# Mutating a nanobody against a molybdopterin synthase sulfur carrier subunit

The target was the molybdopterin synthase sulfur carrier subunit from Rhodopirellula sp.

Target sequence: MIIEVLLFAAARELTGREAVQVEVEVSTPRQHGTAGTDISASGEGESAGEESAACVRASCIRQALMQQCPELQPLLPSCRIAVDCEYVGPDARVRPGAEVALIPPVSGG

Starting nanobody, numbered sequentially along its chain: QVQLQESGGGLVQAGGSLRLSCAASGNILSLLIMGWYRQAPGKEREFVAAILYFGGTDYADSVKGRFTISRDNAKNTVYLQMNSLKPEDTAVYYCASGRRRYWGQGTQVTVSS

Here is the predicted structure of the unmutated complex.
């Protein structure tokens, strides 16, 4: 999945870009039905993926930024991730249509 | 969807001031970052200033200390106070949301020397 991450303040300055695109592996719910017996006719025990939209965790976006945008590496530990109009923690689920921004410490640094 | 309408441009002497406004209508949740860009004749569009829904601000080096961005979330409006204007600030100024997903029509700012 490609996520566009908007760059604000020091992140914009450091990269010279207003956004970057990162590839993030889509998390699919797995192992719900790994309780031993594998019955193919009942579908897969990991079928929860059909109802949940493809989502990624905010921590995965941070990791992708770290790996794919080396210019951001010095700044990333101090940055927060905002999704839509909310700062989010590392476990937040981020849907494909959400607006994602990387927000460094603001107000003059 | 979001619609943006700029106003407040005009002709001003060097050293003067102008205040631009950008009224937004539509889904406020898509307005995390709002900002101003400008394009002078024969040049590429460049970043001027941006503001977060939560109040944090970001400025291009060329306007720091002279321009102030602010927003009124109750009115869905963003402002750009431009002081100490220079001829090189002459451009069409555009309001943008989502860092260029939605654009206004632009307002002309002309600074005479």
């Amino acid at each position: 999945m490609i996520i566009e991450v908007l760059l604000f303040a020091a992140a914009r300055e450091l990269t010279g870009r207003e956004a970057v695109q990162v590839e993030v592996e889509v998390s699919t719910p797995r192992q719900h039905g790994t309780a031993g017996t594998d019955i193919s006719a009942s579908g897969e025990g990991e079928s929860a993926g059909e109802e949940s939209a493809a989502c990624v965790r905010a921590s995965c976006i941070r990791q992708a930024l770290m790996q794919q945008c080396p210019e951001l590496q010095p700044l990333l530990p101090s940055c927060r991730i905002a999704v839509d109009c909310e700062y989010v923690g590392p476990d937040a689920r981020v849907r494909p249509g959400a607006e994602v921004a990387l927000i460094p410490p603001v107000s003059g640094g | 969807q979001v619609q943006l309408q700029e106003s407040g441009g005009g002709l001003v002497q060097a050293g003067g001031s102008l205040r631009l406004s950008c009224a937004a209508s539509g889904n406020i949740l898509s307005l995390l970052i709002m900002g101003w860009y400008r394009q002078a004749p024969g040049k590429e569009r460049e970043f001027v200033a941006a503001i977060l829904y939560f109040g944090g601000t970001d400025y291009a080096d060329s306007v720091k200390g002279r321009f102030t961005i602010s927003r009124d979330n109750a009115k869905n409006t963003v402002y750009l106070q431009m002081n100490s204007l220079k001829p090189e600030d002459t451009a069409v100024y555009y309001c943008a949301s989502g860092r260029r997903r939605y654009w206004g029509q632009g307002t002309q700012v002309t600074v005479s020397s």

All structures and changes in binding described here were computed, not measured.

## Step 1: S30A + L52G

S30A + L52G scored far below the parent sequence, the best design so far, and yielded no reliable pose. In CDR1, the nanobody's Ser30 had only grazed target Glu99, whereas Leu52 in CDR2 had packed against target Phe8 and Ile103. Glycine leaves nothing to cover that hydrophobic pair, making L52G the likelier cause.

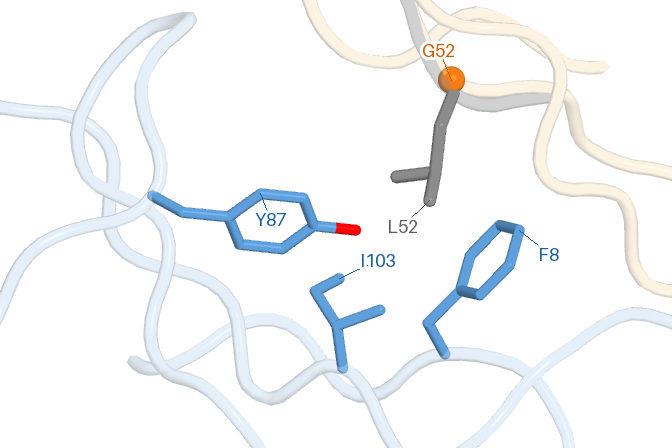
L52G overlaid on the parent pose near Phe8, Tyr87 and Ile103, with the old side chain gray, the new one orange and target residues blue. In every panel, a dashed line is a polar contact in that particular model; the text goes by what most predictions agree on, which may be fewer bonds.

## Step 2: L31I + L32M + F54M

This combination scored above the parent sequence and replaced it. In CDR1, Leu32 had packed against target Ala82 and Cys85. Met32 kept both, extended to Glu99, Val100 and Ala101, and formed a backbone hydrogen bond with Glu99. Nanobody residue 31 merely shifted its light contact from Cys85 to Glu99, while Met54 in CDR2 retained phenylalanine's packing on Cys85 and Tyr87 but lost Glu86.

Methionine's flexible chain may have followed the surface better at position 32, although the three mutations could not be credited separately.

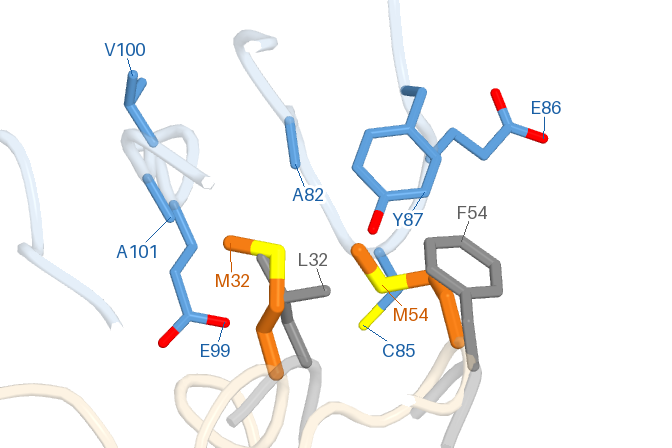
L32M and F54M with target Ala82, Cys85, Glu86, Tyr87, Glu99, Val100 and Ala101.

## Step 3: S30G + G56S + D58E

With S30G + G56S + D58E, the design scored far below its parent and could not be placed confidently. The nanobody's Ser30 and Gly56 had been peripheral, but Asp58 in CDR2 had packed on target Phe8 and Ala9, hydrogen-bonded to the Ala9 backbone and formed a salt bridge with Arg12. Lengthening it may have disturbed that network.

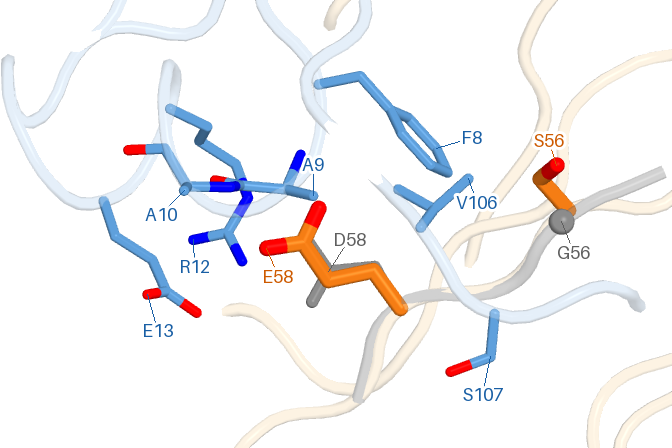
D58E and G56S overlaid on the parent pose near target Phe8, Ala9, Arg12, Glu13 and Val106.

## Step 4: M32I

M32I alone scored far below the parent sequence, with no dependable pose. Met32 had stretched across the target from Ala82 and Cys85 to Ala101. Isoleucine is also hydrophobic, but unlike methionine and the original leucine it branches right beside the backbone, which perhaps fitted poorly here.

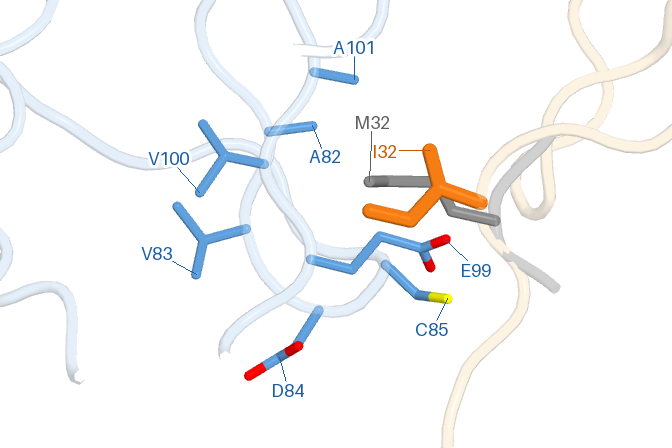
M32I overlaid on the parent pose near target Ala82, Cys85, Glu99 and Ala101.

## Step 5: L52G + G56S

The CDR2 pair L52G + G56S scored far below the parent, leaving the binding mode uncertain. Gly56 had only brushed target Phe8, so losing Leu52's packing on Phe8 and Ile103 was again the stronger suspect, though it was not isolated.

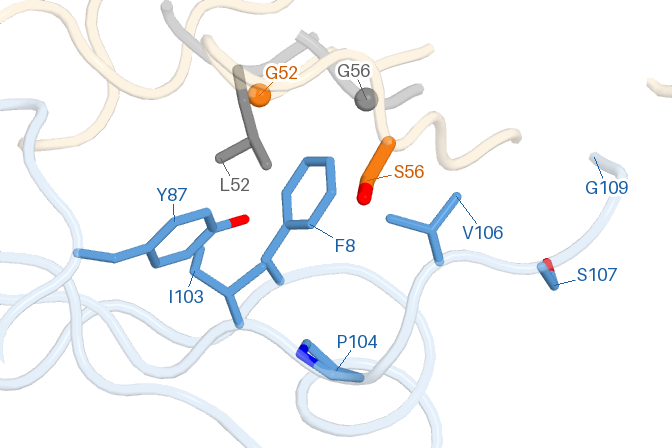
L52G and G56S with target Phe8, Tyr87, Ile103 and Val106.

## Step 6: L29E + M32W + T57N

Together, these mutations scored far below the parent sequence and gave no trustworthy complex. The nanobody's Leu29 and Thr57 had lightly touched target Glu99 and Phe8, respectively. Tryptophan may have been too bulky for Met32's site, and Glu29 may have been repelled by Glu99.

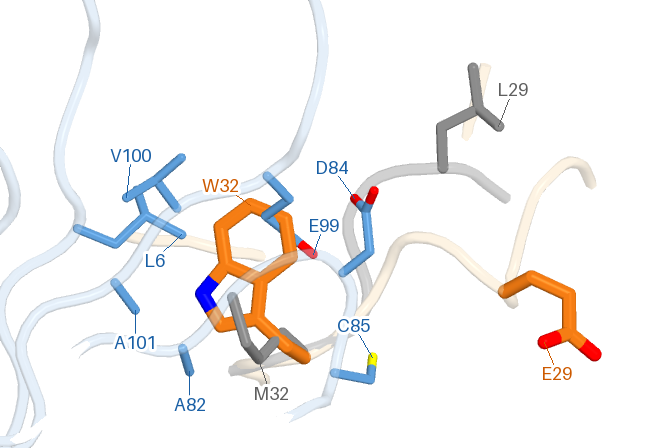
M32W and L29E overlaid on the parent pose near target Ala82, Cys85, Glu99 and Ala101.

## Step 7: I31L + G55L + R99P

I31L + G55L + R99P scored far below its parent, and no pose was convincing. The nanobody's Ile31 had grazed target Glu99 and its Gly55 had grazed Tyr87, while Arg99 in CDR3 had packed on Leu6. Introducing proline and replacing glycine both restrict the backbone, so either could have reshaped a loop.

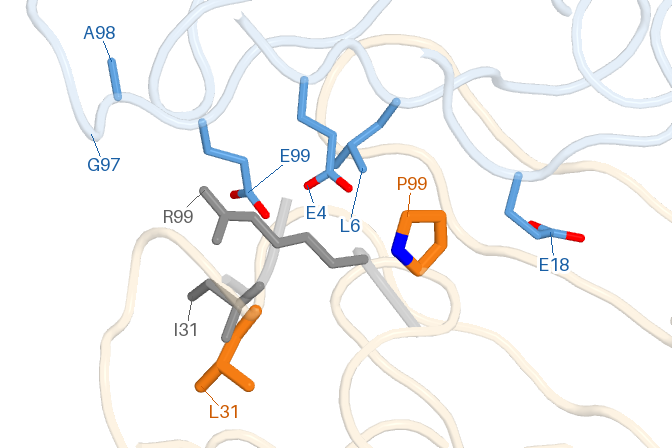
R99P and I31L overlaid on the parent pose near target Glu4, Leu6 and Glu99.

## Step 8: L29V + I51N

The variant L29V + I51N scored far below the parent and lacked a reliable pose. The old contacts did not explain this: Leu29 had just skimmed target Glu99, and Ile51 had skimmed Phe8. Position 51 usually faces into a nanobody's core, so polar asparagine may have unsettled CDR2 from within.

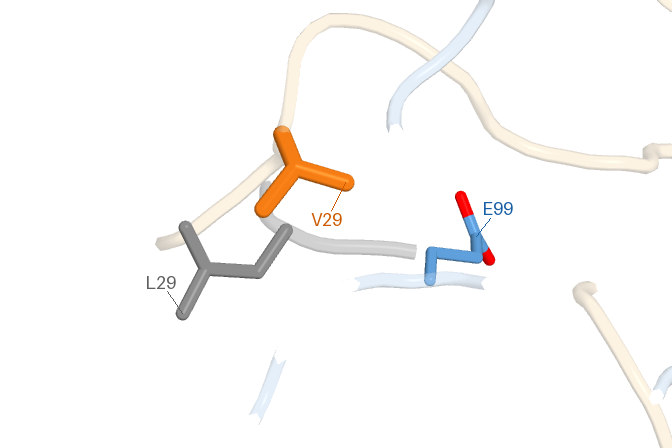
L29V overlaid on the parent pose near target Glu99.

## Step 9: D58E

On its own, D58E scored far below the parent sequence, again without a credible pose. Glutamate kept the charge and added just one methylene group. This suggested that bonding to both the target's Ala9 backbone and its helical Arg12 depended on aspartate's exact reach, especially with the like-charged Glu13 nearby.

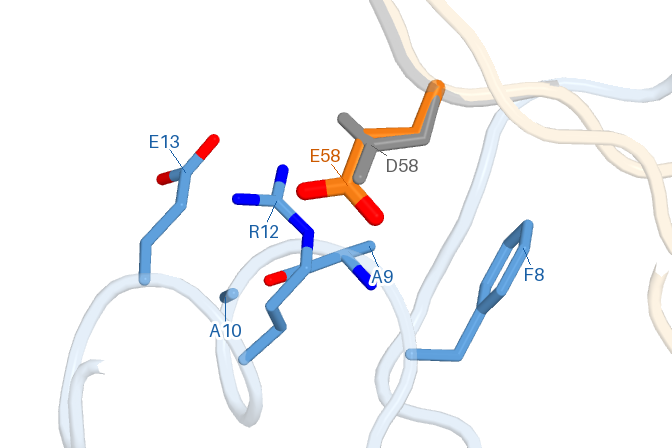
D58E overlaid on the parent pose near target Phe8, Ala9, Arg12 and Glu13.

## Step 10: L52D

The single mutation L52D scored far below the parent, and the nanobody could not be positioned with confidence. Aspartate put a charge where leucine had covered target Phe8 and Ile103. Burying a carboxylate against nonpolar groups is costly, so this result, like the glycine variants, pointed to a need for hydrophobic bulk.

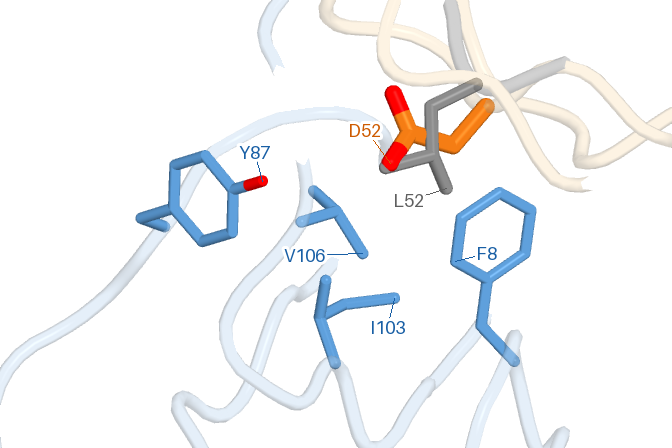
L52D overlaid on the parent pose near target Phe8, Tyr87, Ile103 and Val106.

## Step 11: G98R

G98R scored above the parent sequence and was carried forward. In CDR3, Gly98 had made only glancing contact with target Leu6 and Glu99. Arg98 packed on Leu6 and Glu18, hydrogen-bonded to the Leu7 backbone and formed a salt bridge with Glu18. A long chain with a charged tip suited this mixed surface, apparently outweighing the proximity of the target's positive Arg12.

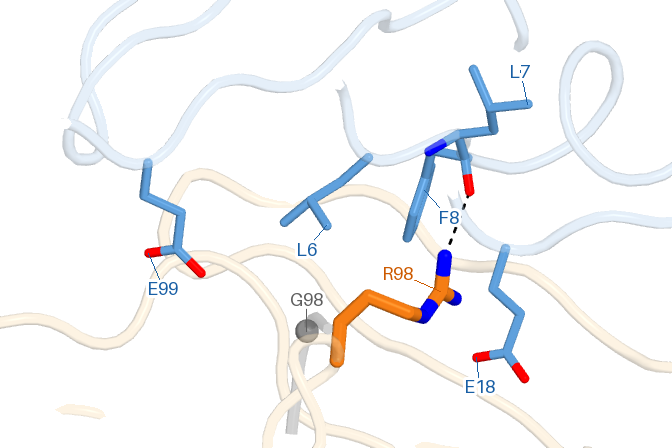
G98R with target Leu6, Leu7, Phe8, Glu18 and Glu99.

## Step 12: G56V + Y59E

In CDR2, G56V + Y59E scored below the parent. Val56 packed on target Phe8, which glycine had only brushed, but Glu59 lost the backbone hydrogen bond that Tyr59 had made with Arg12 and barely reached that residue. The added packing may not have repaid the lost bond, or valine may have strained the loop.

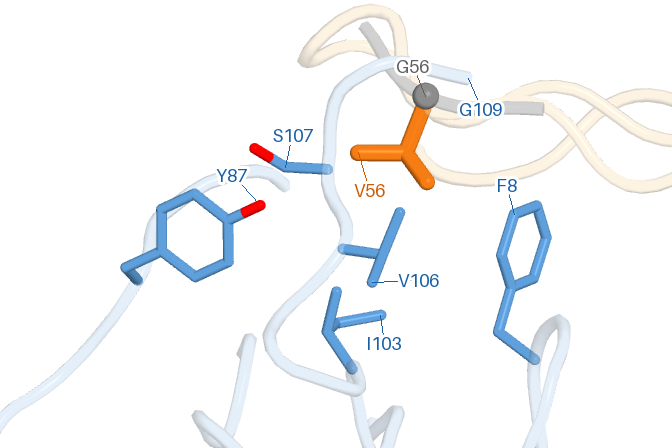
G56V with target Phe8, Tyr87, Ile103 and Val106.

## Step 13: Y53R + R99Y

Y53R + R99Y scored above the parent sequence and became the new parent. In CDR2, Arg53 packed on target Cys85 as tyrosine had. In CDR3, Arg99 had formed a salt bridge with target Glu4 and packed on Leu6; Tyr99 instead lay against Ala98 and Glu99 and hydrogen-bonded to the Gly97 backbone.

The nanobody's Ile33 also gained a backbone hydrogen bond to target Glu99, while Met32 lost its packing on Val100. A closer hold on the Gly97–Glu99 loop plausibly helped, but neither mutation was tested alone.

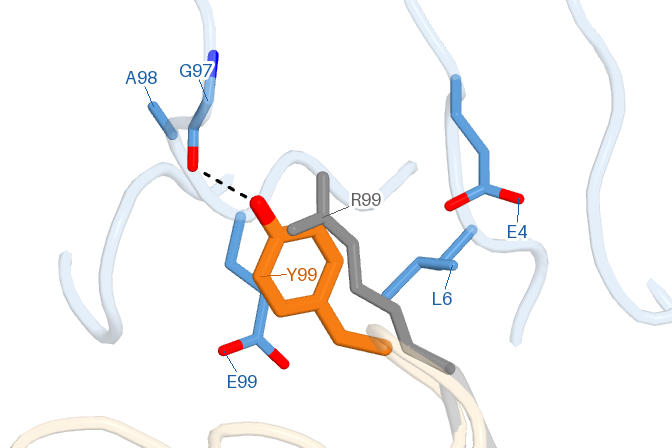
R99Y with target Glu4, Leu6, Gly97, Ala98 and Glu99.

## Step 14: M54F + D58E

Combining M54F with D58E scored far below the parent and produced no reliable complex. Met54 had packed on target Cys85 and Tyr87, as phenylalanine did in the starting design. Disruption of Asp58's network around Ala9 and Arg12 was the simpler explanation, given step 9.

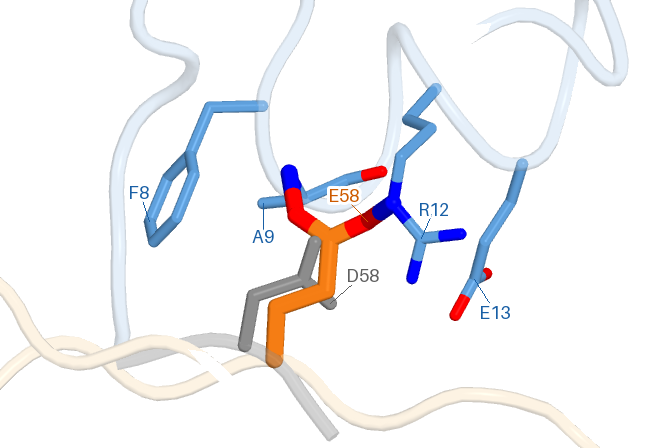
D58E with target Phe8, Ala9, Arg12 and Glu13.

## Step 15: Y99K

Y99K scored far below the parent sequence. Lys99 only grazed target Gly97 and Glu99, losing tyrosine's hydrogen bond and packing, and new packing between the nanobody's Asp58 and target Arg12 did not compensate. Lysine also failed to recover the earlier arginine's contacts with Glu4 and Leu6, suggesting that positive charge alone was of little use here.

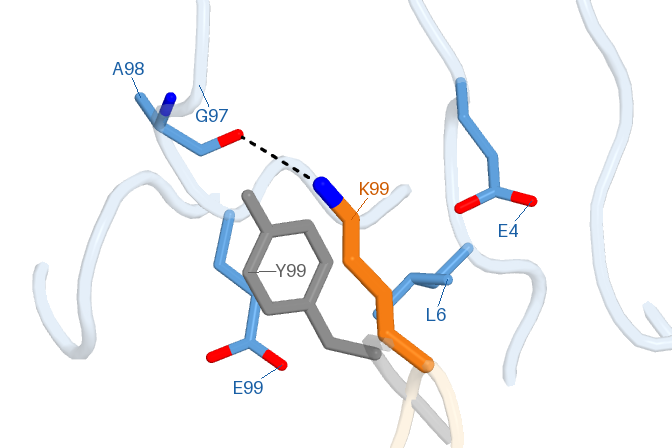
Y99K with target Glu4, Leu6, Gly97, Ala98 and Glu99.

## Step 16: S30D + G56S

The pair S30D + G56S scored below its parent. Ser56 packed on target Phe8 but lost glycine's light contact with Val106. Asp30 remained peripheral, bringing a negative charge near target Glu99 and no longer touching Asp84. Elsewhere, Met32 lost its packing on target Ala101, and Arg98 was no longer close to Arg12. Repulsion at position 30 or a shifted CDR2 could have been responsible.

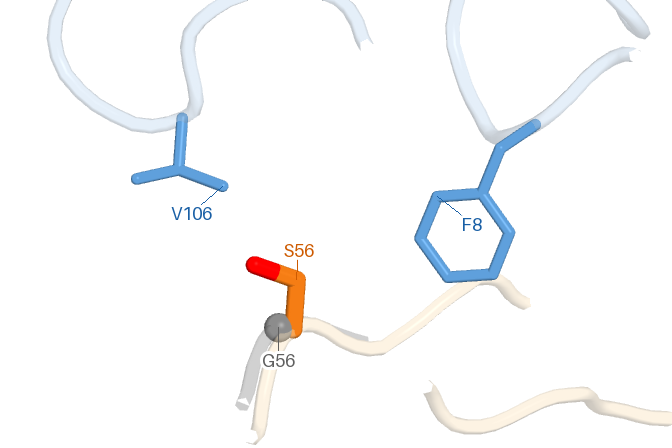
G56S with target Phe8 and Val106.

## Step 17: R53S + D58A

R53S + D58A scored far below the parent, with no dependable pose. Serine shortened the side chain that had packed on target Cys85, and alanine removed the carboxylate that had paired with Arg12. The latter probably mattered more, given how sensitive position 58 had been.

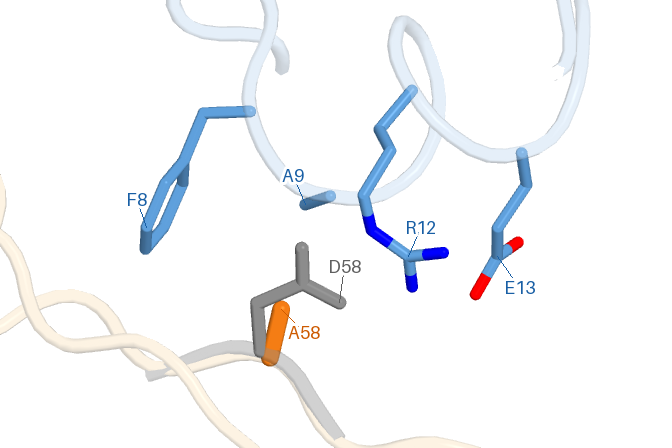
D58A overlaid on the parent pose near target Phe8, Ala9, Arg12 and Glu13.

## Step 18: G56T + Y99H + R101K

This triple mutant scored far below the parent sequence. Thr56 packed on target Phe8, but His99 kept only the packing on Glu99, losing Gly97 and Ala98. In CDR3, Arg101 had been forming a salt bridge with target Glu18, whereas Lys101 just brushed Glu4. The nanobody also lost Ile33's hydrogen bond to Glu99 and Arg98's packing on Leu6. Seemingly conservative swaps appeared to have loosened several contacts at once.

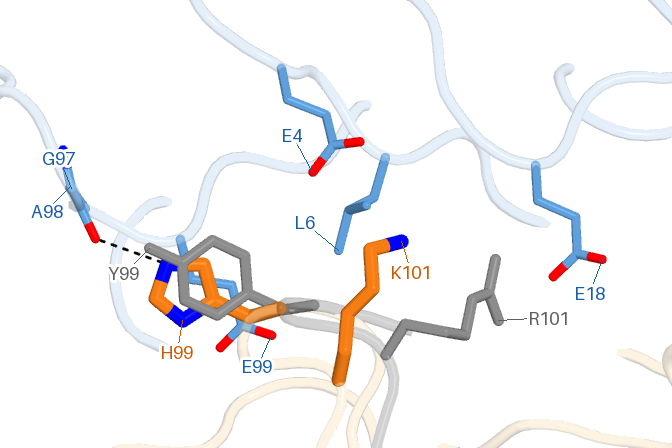
Y99H and R101K with target Glu4, Leu6, Glu18, Gly97, Ala98 and Glu99.

## Step 19: I31K + R98F

With I31K + R98F, the nanobody scored far below its parent and had no convincing pose. Ile31 had lightly touched target Cys85 and Glu99. Phenylalanine could not reproduce Arg98's bonds to Glu18 and the Leu7 backbone. Since glycine had been tolerated there, the ring's bulk or Lys31 probably contributed too.

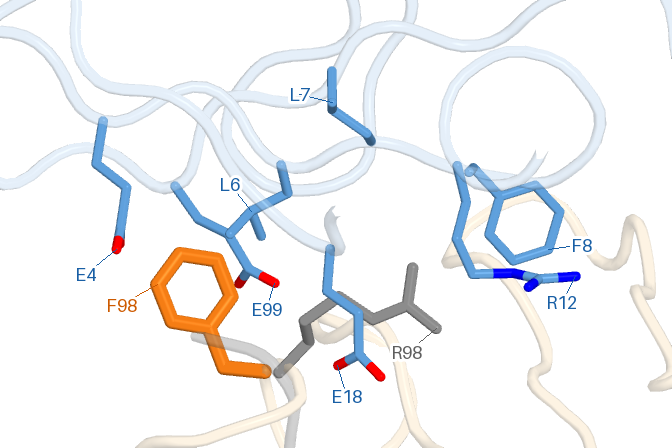
R98F overlaid on the parent pose near target Leu6, Leu7, Arg12 and Glu18.

## The final design and what the predictions favored

The best design came from step 13 and carried L31I + L32M + Y53R + F54M + G98R + R99Y. It scored far above the starting nanobody, with a confidently predicted interface.

Final sequence: QVQLQESGGGLVQAGGSLRLSCAASGNILSIMIMGWYRQAPGKEREFVAAILRMGGTDYADSVKGRFTISRDNAKNTVYLQMNSLKPEDTAVYYCASRYRRYWGQGTQVTVSS

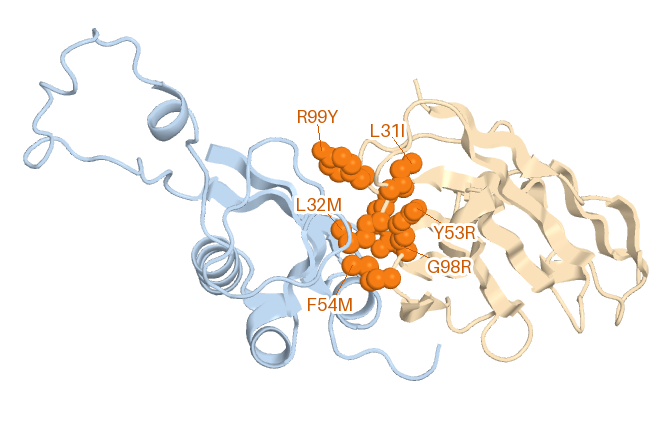
The final complex, with the target pale blue, the nanobody pale orange and side chains differing from the start as orange spheres.

The predictions favored hydrophobic cover for the target's Leu6, Phe8 and Ile103, supplied by the nanobody's Ile33 and Leu52. They preferred flexible methionine at position 32, spanning target Ala82, Cys85, Glu99 and Ala101, with Arg53 and Met54 adding packing around Cys85.

Polar contacts seemed to depend on reach and shape. The favored nanobody had short Asp58 between target Ala9 and Arg12, long Arg98 and Arg101 paired with Glu18, and Tyr99 against the Gly97–Glu99 loop. Framework residues Tyr37 and Phe47 supported these by contacting Glu18 and Arg12, respectively.

The clearest changes to avoid were isoleucine at position 32, aspartate at 52, glutamate at 58 and lysine at 99, each of which scored far below its parent on its own. Glycine at 52, tryptophan at 32 and any replacement of Gly56 were also disfavored, though only ever in combination with other mutations.